# Mutating a minibinder against a DinB-like protein

Target, a DinB-like domain-containing protein from Cytophagales: MRVEVDRITSLLTAIYDGEAWHGPSTQEILTGITPEMAVFRPSPTVHNIAELAVHLTNWRIFVLEKLTDSVSFDIILNSEADWSVINELTDDKWQEILDNLQETQEELVETLGRISSHKLNDQVPGRRYNYYTLLHGMLHHEAYHSGQMAHLKKMLV

Starting binder, 65 residues: SDTALDRAMRAILLTRLHRLLKVPRDDPGYELSRERRRRVAKRMLRVADSERTIAYIRAVLREVA

The site is mostly helical. Target V54, I61, I86 and I97 offer nonpolar surface, while target E96, E103, E106, E107 and E110 form an acidic strip. Binder helix 1 initially meets the nonpolar surface with L5, M9 and I12, and arginines from helices 1 and 2 pair with the strip.

All structures and binding effects here are computed, not measured. Each design is compared with its parent, the best design so far. Residues belong to the binder unless labelled as the target's.

## Design 1: A8→L

Q: What does A8→L do in helix 1?

A: Predicted binding is weaker. Alanine only brushes target S84, and leucine adds just a glancing touch on target V54. Meanwhile L5, I12 and T15 lose their packing on target I97, T57 and I61, respectively. The extra bulk may unseat its neighbors.

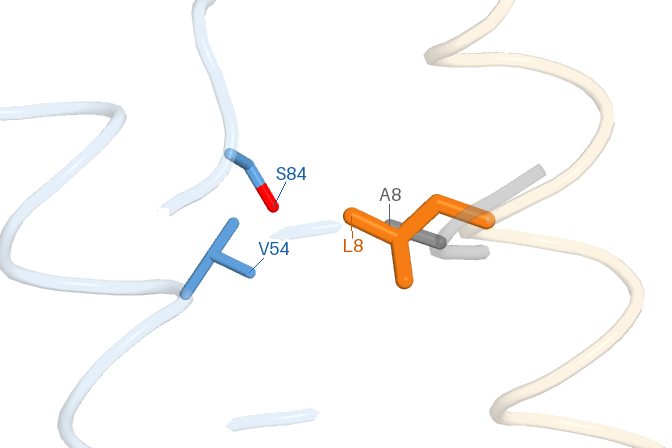
A8→L near target V54 and S84, with the old side chain gray, the new one orange and target residues blue. Throughout, dashed lines are the polar contacts of just the one model drawn; a bond that most other predictions lack is treated as absent in the text.

## Design 2: A8→E

Q: How does an acid fare at the same position, with A8→E?

A: It brings a large predicted loss. Where alanine grazed target S84, the model can no longer place the binder reliably. A carboxylate may be costly so near the nonpolar target V54.

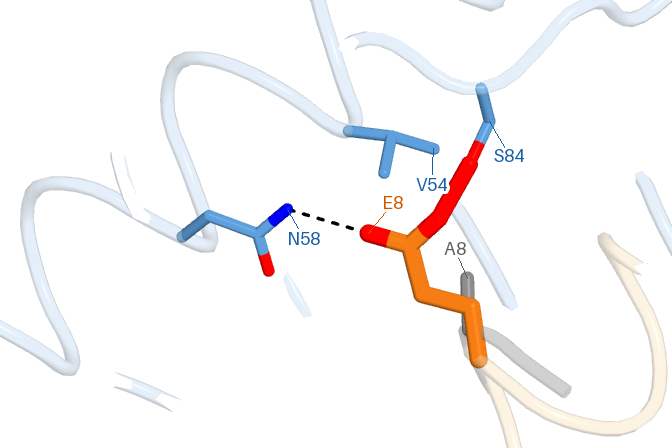
A8→E beside target V54, N58 and S84.

## Design 3: L5→G

Q: What follows from L5→G, early in helix 1?

A: Predicted binding is much weaker. Leucine rests against target I86, K93 and I97, and the glycine variant has no dependable placement. Glycine offers no side chain to cover that surface and may also loosen the helix.

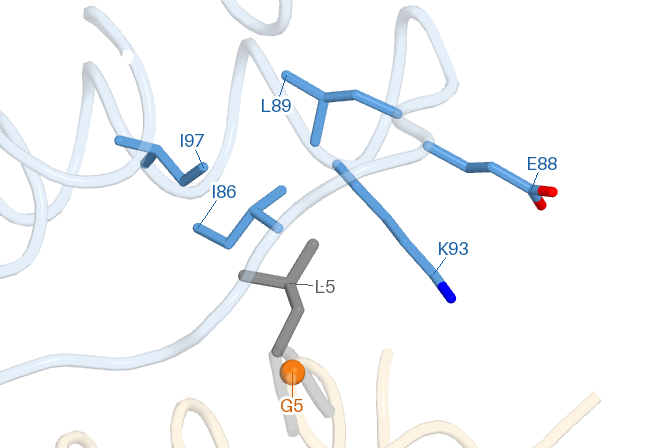
L5→G overlaid on the parent complex, near target I86, K93 and I97.

## Design 4: H18→R and L21→A

Q: What happens with H18→R and L21→A, late in helix 1?

A: The pair gives a predicted gain and becomes the parent. Neither position touches the target consistently before or after, so the contacts do not explain the result, and neither mutation can be credited alone.

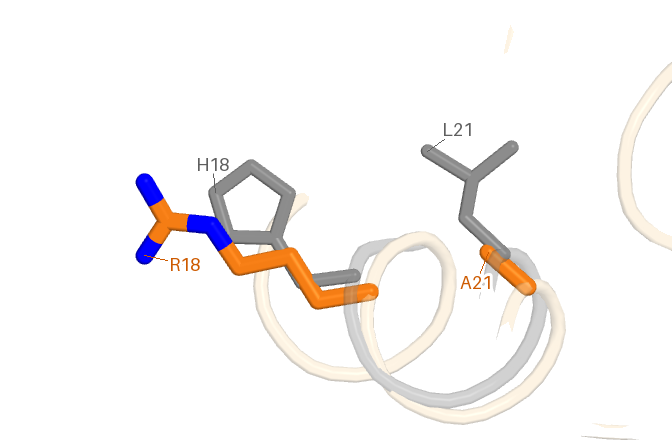
H18→R and L21→A, with no target residue close enough to draw.

## Design 5: M9→Y, R16→N and R19→T

Q: How does helix 1 respond to M9→Y, R16→N and R19→T?

A: The predicted loss is large, and the binder's position becomes uncertain. In the parent, M9 lies against target E96 and I97, R16 forms salt bridges with target E103 and E107, and R19 also pairs with target E107. Short neutral residues cannot replace those bridges, though the bulky tyrosine could contribute too.

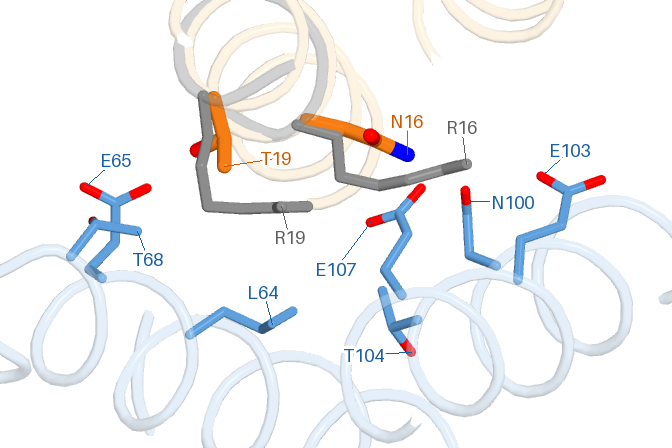
R16→N and R19→T overlaid on the parent complex, near target L64, E103 and E107.

## Design 6: R7→P, R19→I and L20→F

Q: What comes of R7→P, R19→I and L20→F, all in helix 1?

A: Binding is predicted to be far weaker. Proline drops the salt bridge to target E80. Isoleucine merely grazes target I61, where arginine reached target L64, T68 and E107, and phenylalanine loses a faint touch on target E107. The binder shifts, taking L5 off target I86 and I97. Lost charge and a proline-distorted helix are both plausible causes.

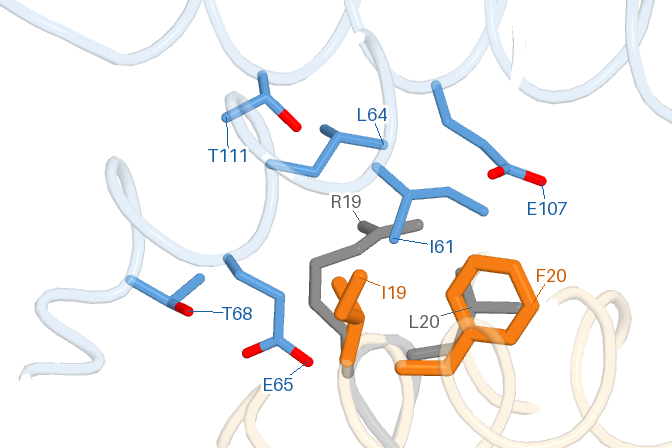
R19→I and L20→F near target I61, L64, T68 and E107.

## Design 7: A8→L

Q: What does A8→L do in a parent carrying R18 and A21?

A: It again gives a predicted loss. Leucine adds only a light touch on target N58 to those on target V54 and S84. L5 leaves target I97, T15 leaves target I61, and R7 loses target E80, suggesting that leucine fits poorly in this arrangement.

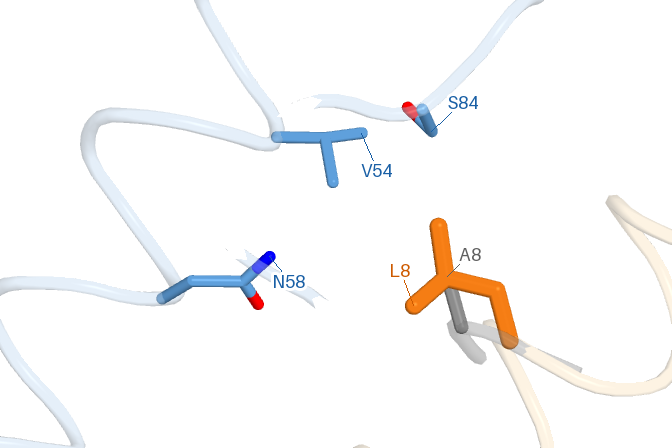
A8→L beside target V54, N58 and S84.

## Design 8: R52→E

Q: What is the effect of reversing a charge in helix 3 with R52→E?

A: Predicted binding is essentially unchanged, and the parent stays. Neither side chain has a lasting contact with the target, which probably explains the indifference.

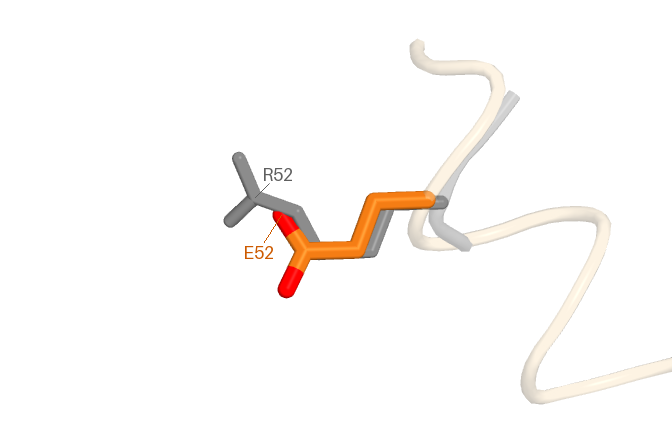
R52→E, with no target residue within drawing range.

## Design 9: M9→L, T15→D and R16→M

Q: How do M9→L, T15→D and R16→M fare in helix 1?

A: Together they cause a large predicted loss, with no clear bound arrangement. M9 had packed against target E96 and I97, and T15 against target I61, E65 and F73. Aspartate may repel target E65, while methionine cannot reproduce R16's salt bridges or its hydrogen bond to target N100. The individual effects cannot be separated.

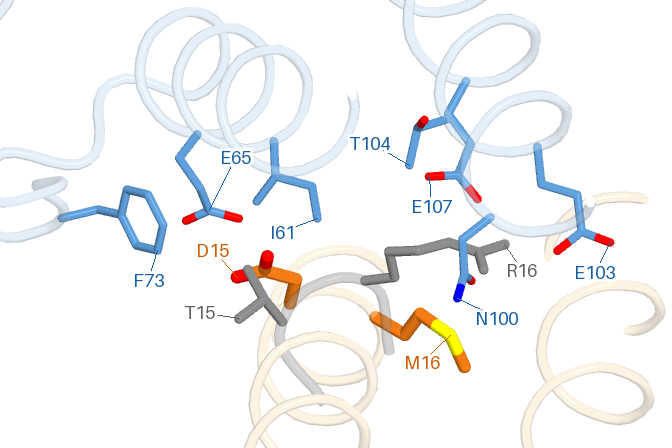
T15→D and R16→M overlaid on the parent complex, near target I61, E65, E103 and E107.

## Design 10: R37→M

Q: What does R37→M do in helix 2?

A: Predicted binding is much weaker, and the model cannot settle on a placement. R37 has no persistent partner on the target, so direct contacts offer no explanation.

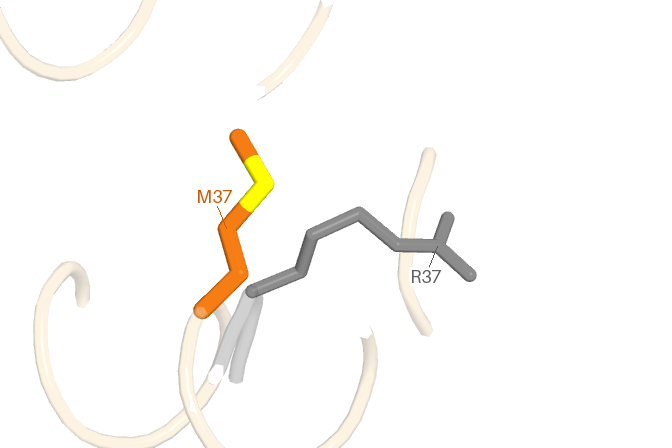
R37→M overlaid on the parent complex, with no target residue near enough to show.

## Design 11: P28→D and R36→T

Q: What results from pairing P28→D with R36→T in helix 2?

A: A large predicted loss results. Position 28 stays out of steady contact. R36 had formed salt bridges with target E106 and E110, whereas threonine hydrogen-bonds to target E110, as S33 now does. R43 and R46 both lose their bridges to target E96, and R19 leaves target T68. Poorer charge pairing along helix 2 may be responsible.

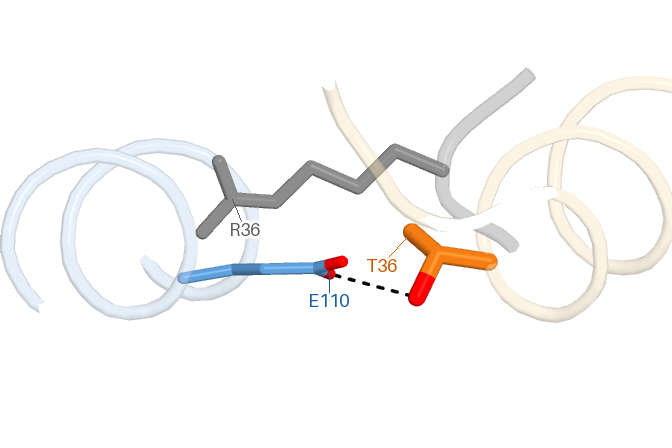
R36→T near target E110, with the parent overlaid on the new complex.

## Design 12: R16→K and R19→Y

Q: What happens when R16→K and R19→Y replace two helix 1 arginines?

A: Predicted binding weakens sharply, and the binder docks differently. Lysine pairs with target E103, E106 and E110 but lacks arginine's links to target N100 and E107. Tyrosine only skims target E107, E110 and R114, giving up the packing on target L64 and T68. Positive charge at 16 seems insufficient by itself to hold the parent's arrangement.

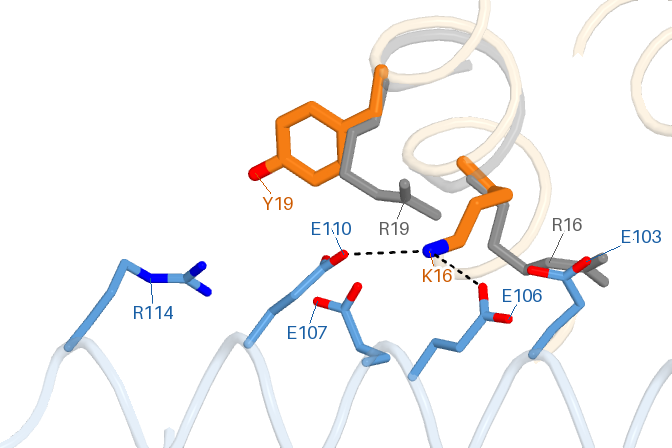
R16→K and R19→Y near target E103, E107 and E110, with the parent overlaid on the new complex.

## Design 13: A8→L, R37→M and R46→K

Q: How does A8→L in helix 1 combine with R37→M and R46→K in helix 2?

A: Predicted binding is stronger, and all three are carried forward. The binder shifts, and L8 now packs against target V54, T57 and N100. Position 37 still has no steady contact, and K46 gives up arginine's bridge to target E96. A4 takes over target I86 from L5, which trades target I97 for target E96. I12 gains target T104, and D6 loses target K93.

A8→L and R37→M each gave a predicted loss alone on this same parent, so their effects depend on context. The shift plausibly makes room for leucine, but R46→K is never tested alone and cannot take sole credit.

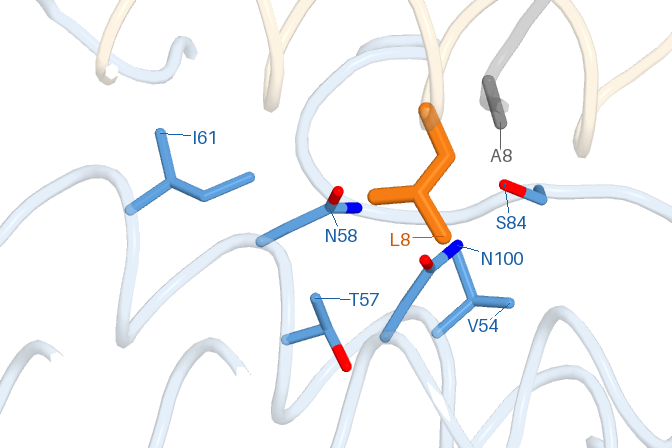
A8→L among target V54, T57, I61 and N100.

## Design 14: M9→I and R43→A

Q: What do M9→I in helix 1 and R43→A in helix 2 do?

A: They produce a large predicted loss and leave the docking unresolved. In this parent, M9 rests on target E96, while R43 bridges to target E96, D99 and E103 and hydrogen-bonds to target N100. Removing that network is a likely cause, although β-branched isoleucine may also fit poorly.

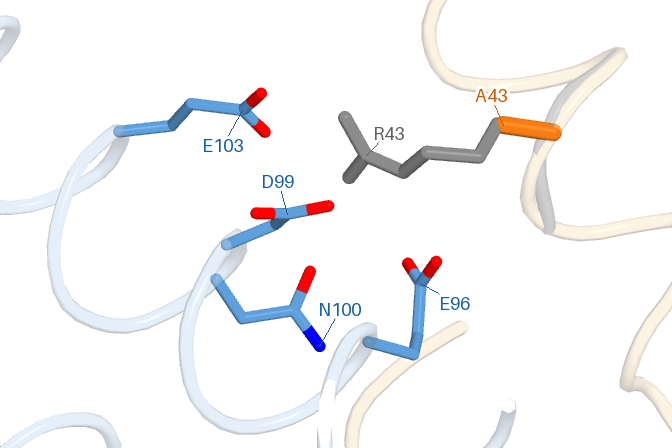
R43→A overlaid on the parent complex, near target E96, D99, N100 and E103.

## Design 15: R36→T

Q: How does R36→T fare by itself in helix 2?

A: It yields a predicted gain and joins the parent. The salt bridge to target E110 disappears, threonine finds no steady partner, and T15 leaves target I61, so the contacts do not account for the gain. Design 11 had both another parent and P28→D, and either could explain its different outcome.

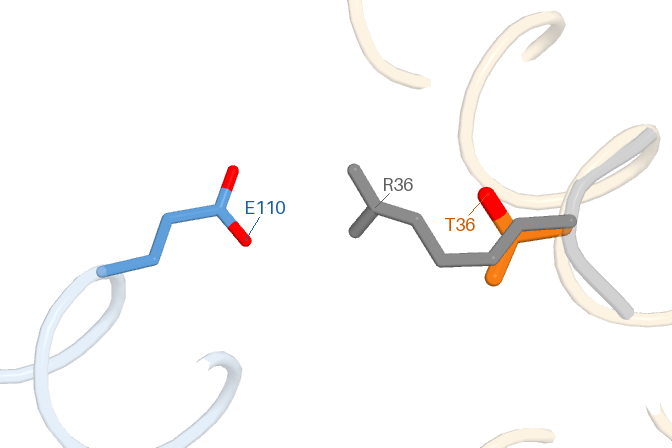
R36→T beside target E110.

## Design 16: I12→Q and T15→Y

Q: What follows from I12→Q and T15→Y in the middle of helix 1?

A: Predicted binding is far weaker. Isoleucine's packing on target I61, N100 and T104 gives way to a glutamine hydrogen bond with target N100. Tyrosine lies against target L64, E65 and E107 but loses threonine's hydrogen bond to target E65, and R19 stops packing on target E107. The new contacts probably cannot repay the lost nonpolar fit, though either mutation may be at fault.

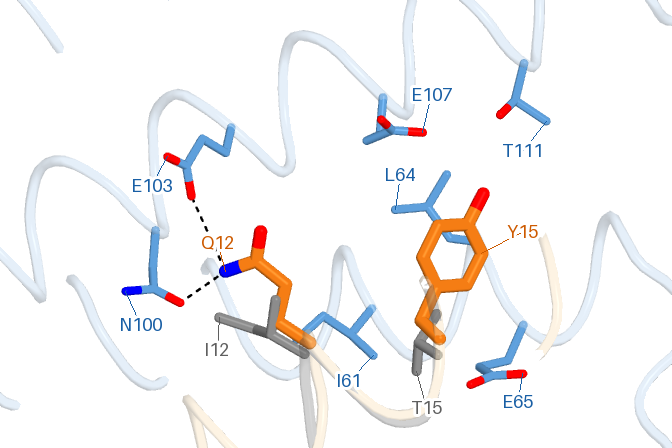
I12→Q and T15→Y near target I61, E65, N100 and E107.

## Design 17: D49→T

Q: What does the loop mutation D49→T do?

A: The outcome is a large predicted loss, with no trustworthy placement. Aspartate forms a salt bridge with target K93, which neutral threonine cannot do. This single mutation suggests that the pairing helps anchor the loop.

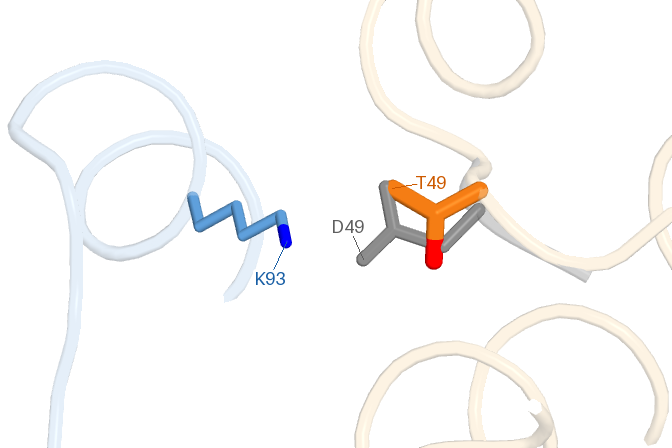
D49→T overlaid on the parent complex, beside target K93.

## Design 18: A11→M, R16→K and D49→E

Q: How do A11→M and R16→K in helix 1 fare alongside D49→E?

A: Predicted binding is much weaker, and the complex is poorly defined. A11 had lightly touched target I61, R16 had paired with target E107, and D49 with target K93. Both charges survive, so altered side-chain geometry or crowding by methionine may be the problem.

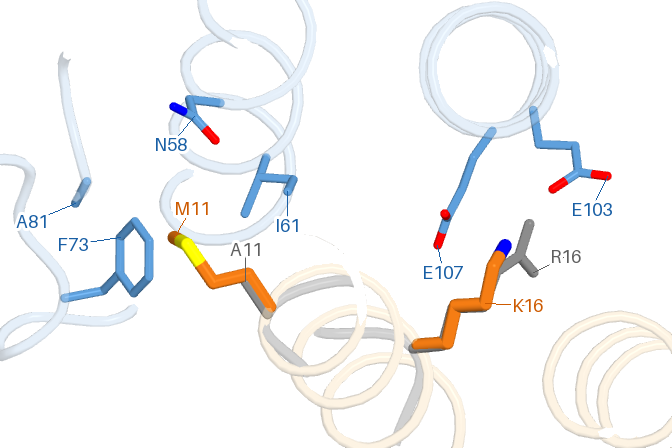
A11→M and R16→K overlaid on the parent complex, near target I61, F73 and E107.

## Design 19: A4→D and M44→Y

Q: What comes of A4→D in helix 1 with M44→Y in helix 2?

A: The predicted loss is large. Position 4 leaves target I86 for target S84 and a hydrogen bond to the backbone of target V85. Tyrosine turns methionine's faint contacts with target E96 and N100 into packing, with a hydrogen bond to the latter. However, L8 loses target V54 and N100, and L5 loses target E96. Disturbed leucine packing seems to outweigh the additions.

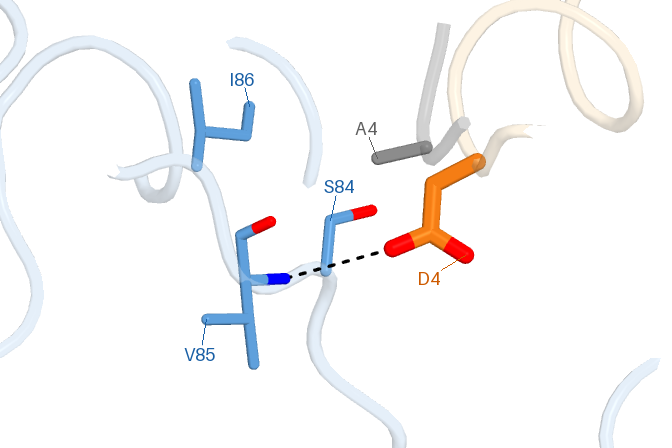
A4→D beside target S84, V85 and I86.

## The resulting binder

Design 15 is the best overall, with far stronger predicted binding than the start. It carries A8→L, H18→R, L21→A, R36→T, R37→M and R46→K.

Final sequence: SDTALDRLMRAILLTRLRRLAKVPRDDPGYELSRETMRRVAKRMLKVADSERTIAYIRAVLREVA

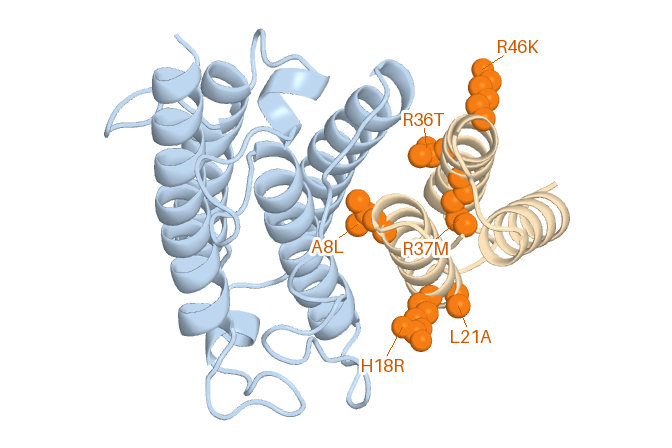
The final complex, with the target pale blue, the binder pale orange and side chains that differ from the start as orange spheres.

## What this target wants

The predictions favor a nonpolar face on the first half of helix 1: A4 on target I86, L5 on target K93 and E96, L8 on target V54, T57 and N100, and I12 on target I61, N100 and T104. M9 adds packing on target E96. Leucine at 8 is favored only alongside the other mutations of design 13.

They also favor arginines facing the target's acids. R16 and R19 pair with target E107, R18 with target E65, R39 with target E103, and R43 with target E96, D99 and E103. The small, polar T15 hydrogen-bonds to target E65, and the acidic D49 meets target K93.

Single mutations argue against glycine at 5, glutamate at 8 and threonine at 49. Combined mutations warn, less specifically, against replacing I12, R16, R19 or R43, or adding acids or aromatic bulk to the contact face. Extra contacts do not guarantee a predicted gain, and the bridge from position 36 is dispensable in the final arrangement, so each mutation needs judging in the parent that carries it.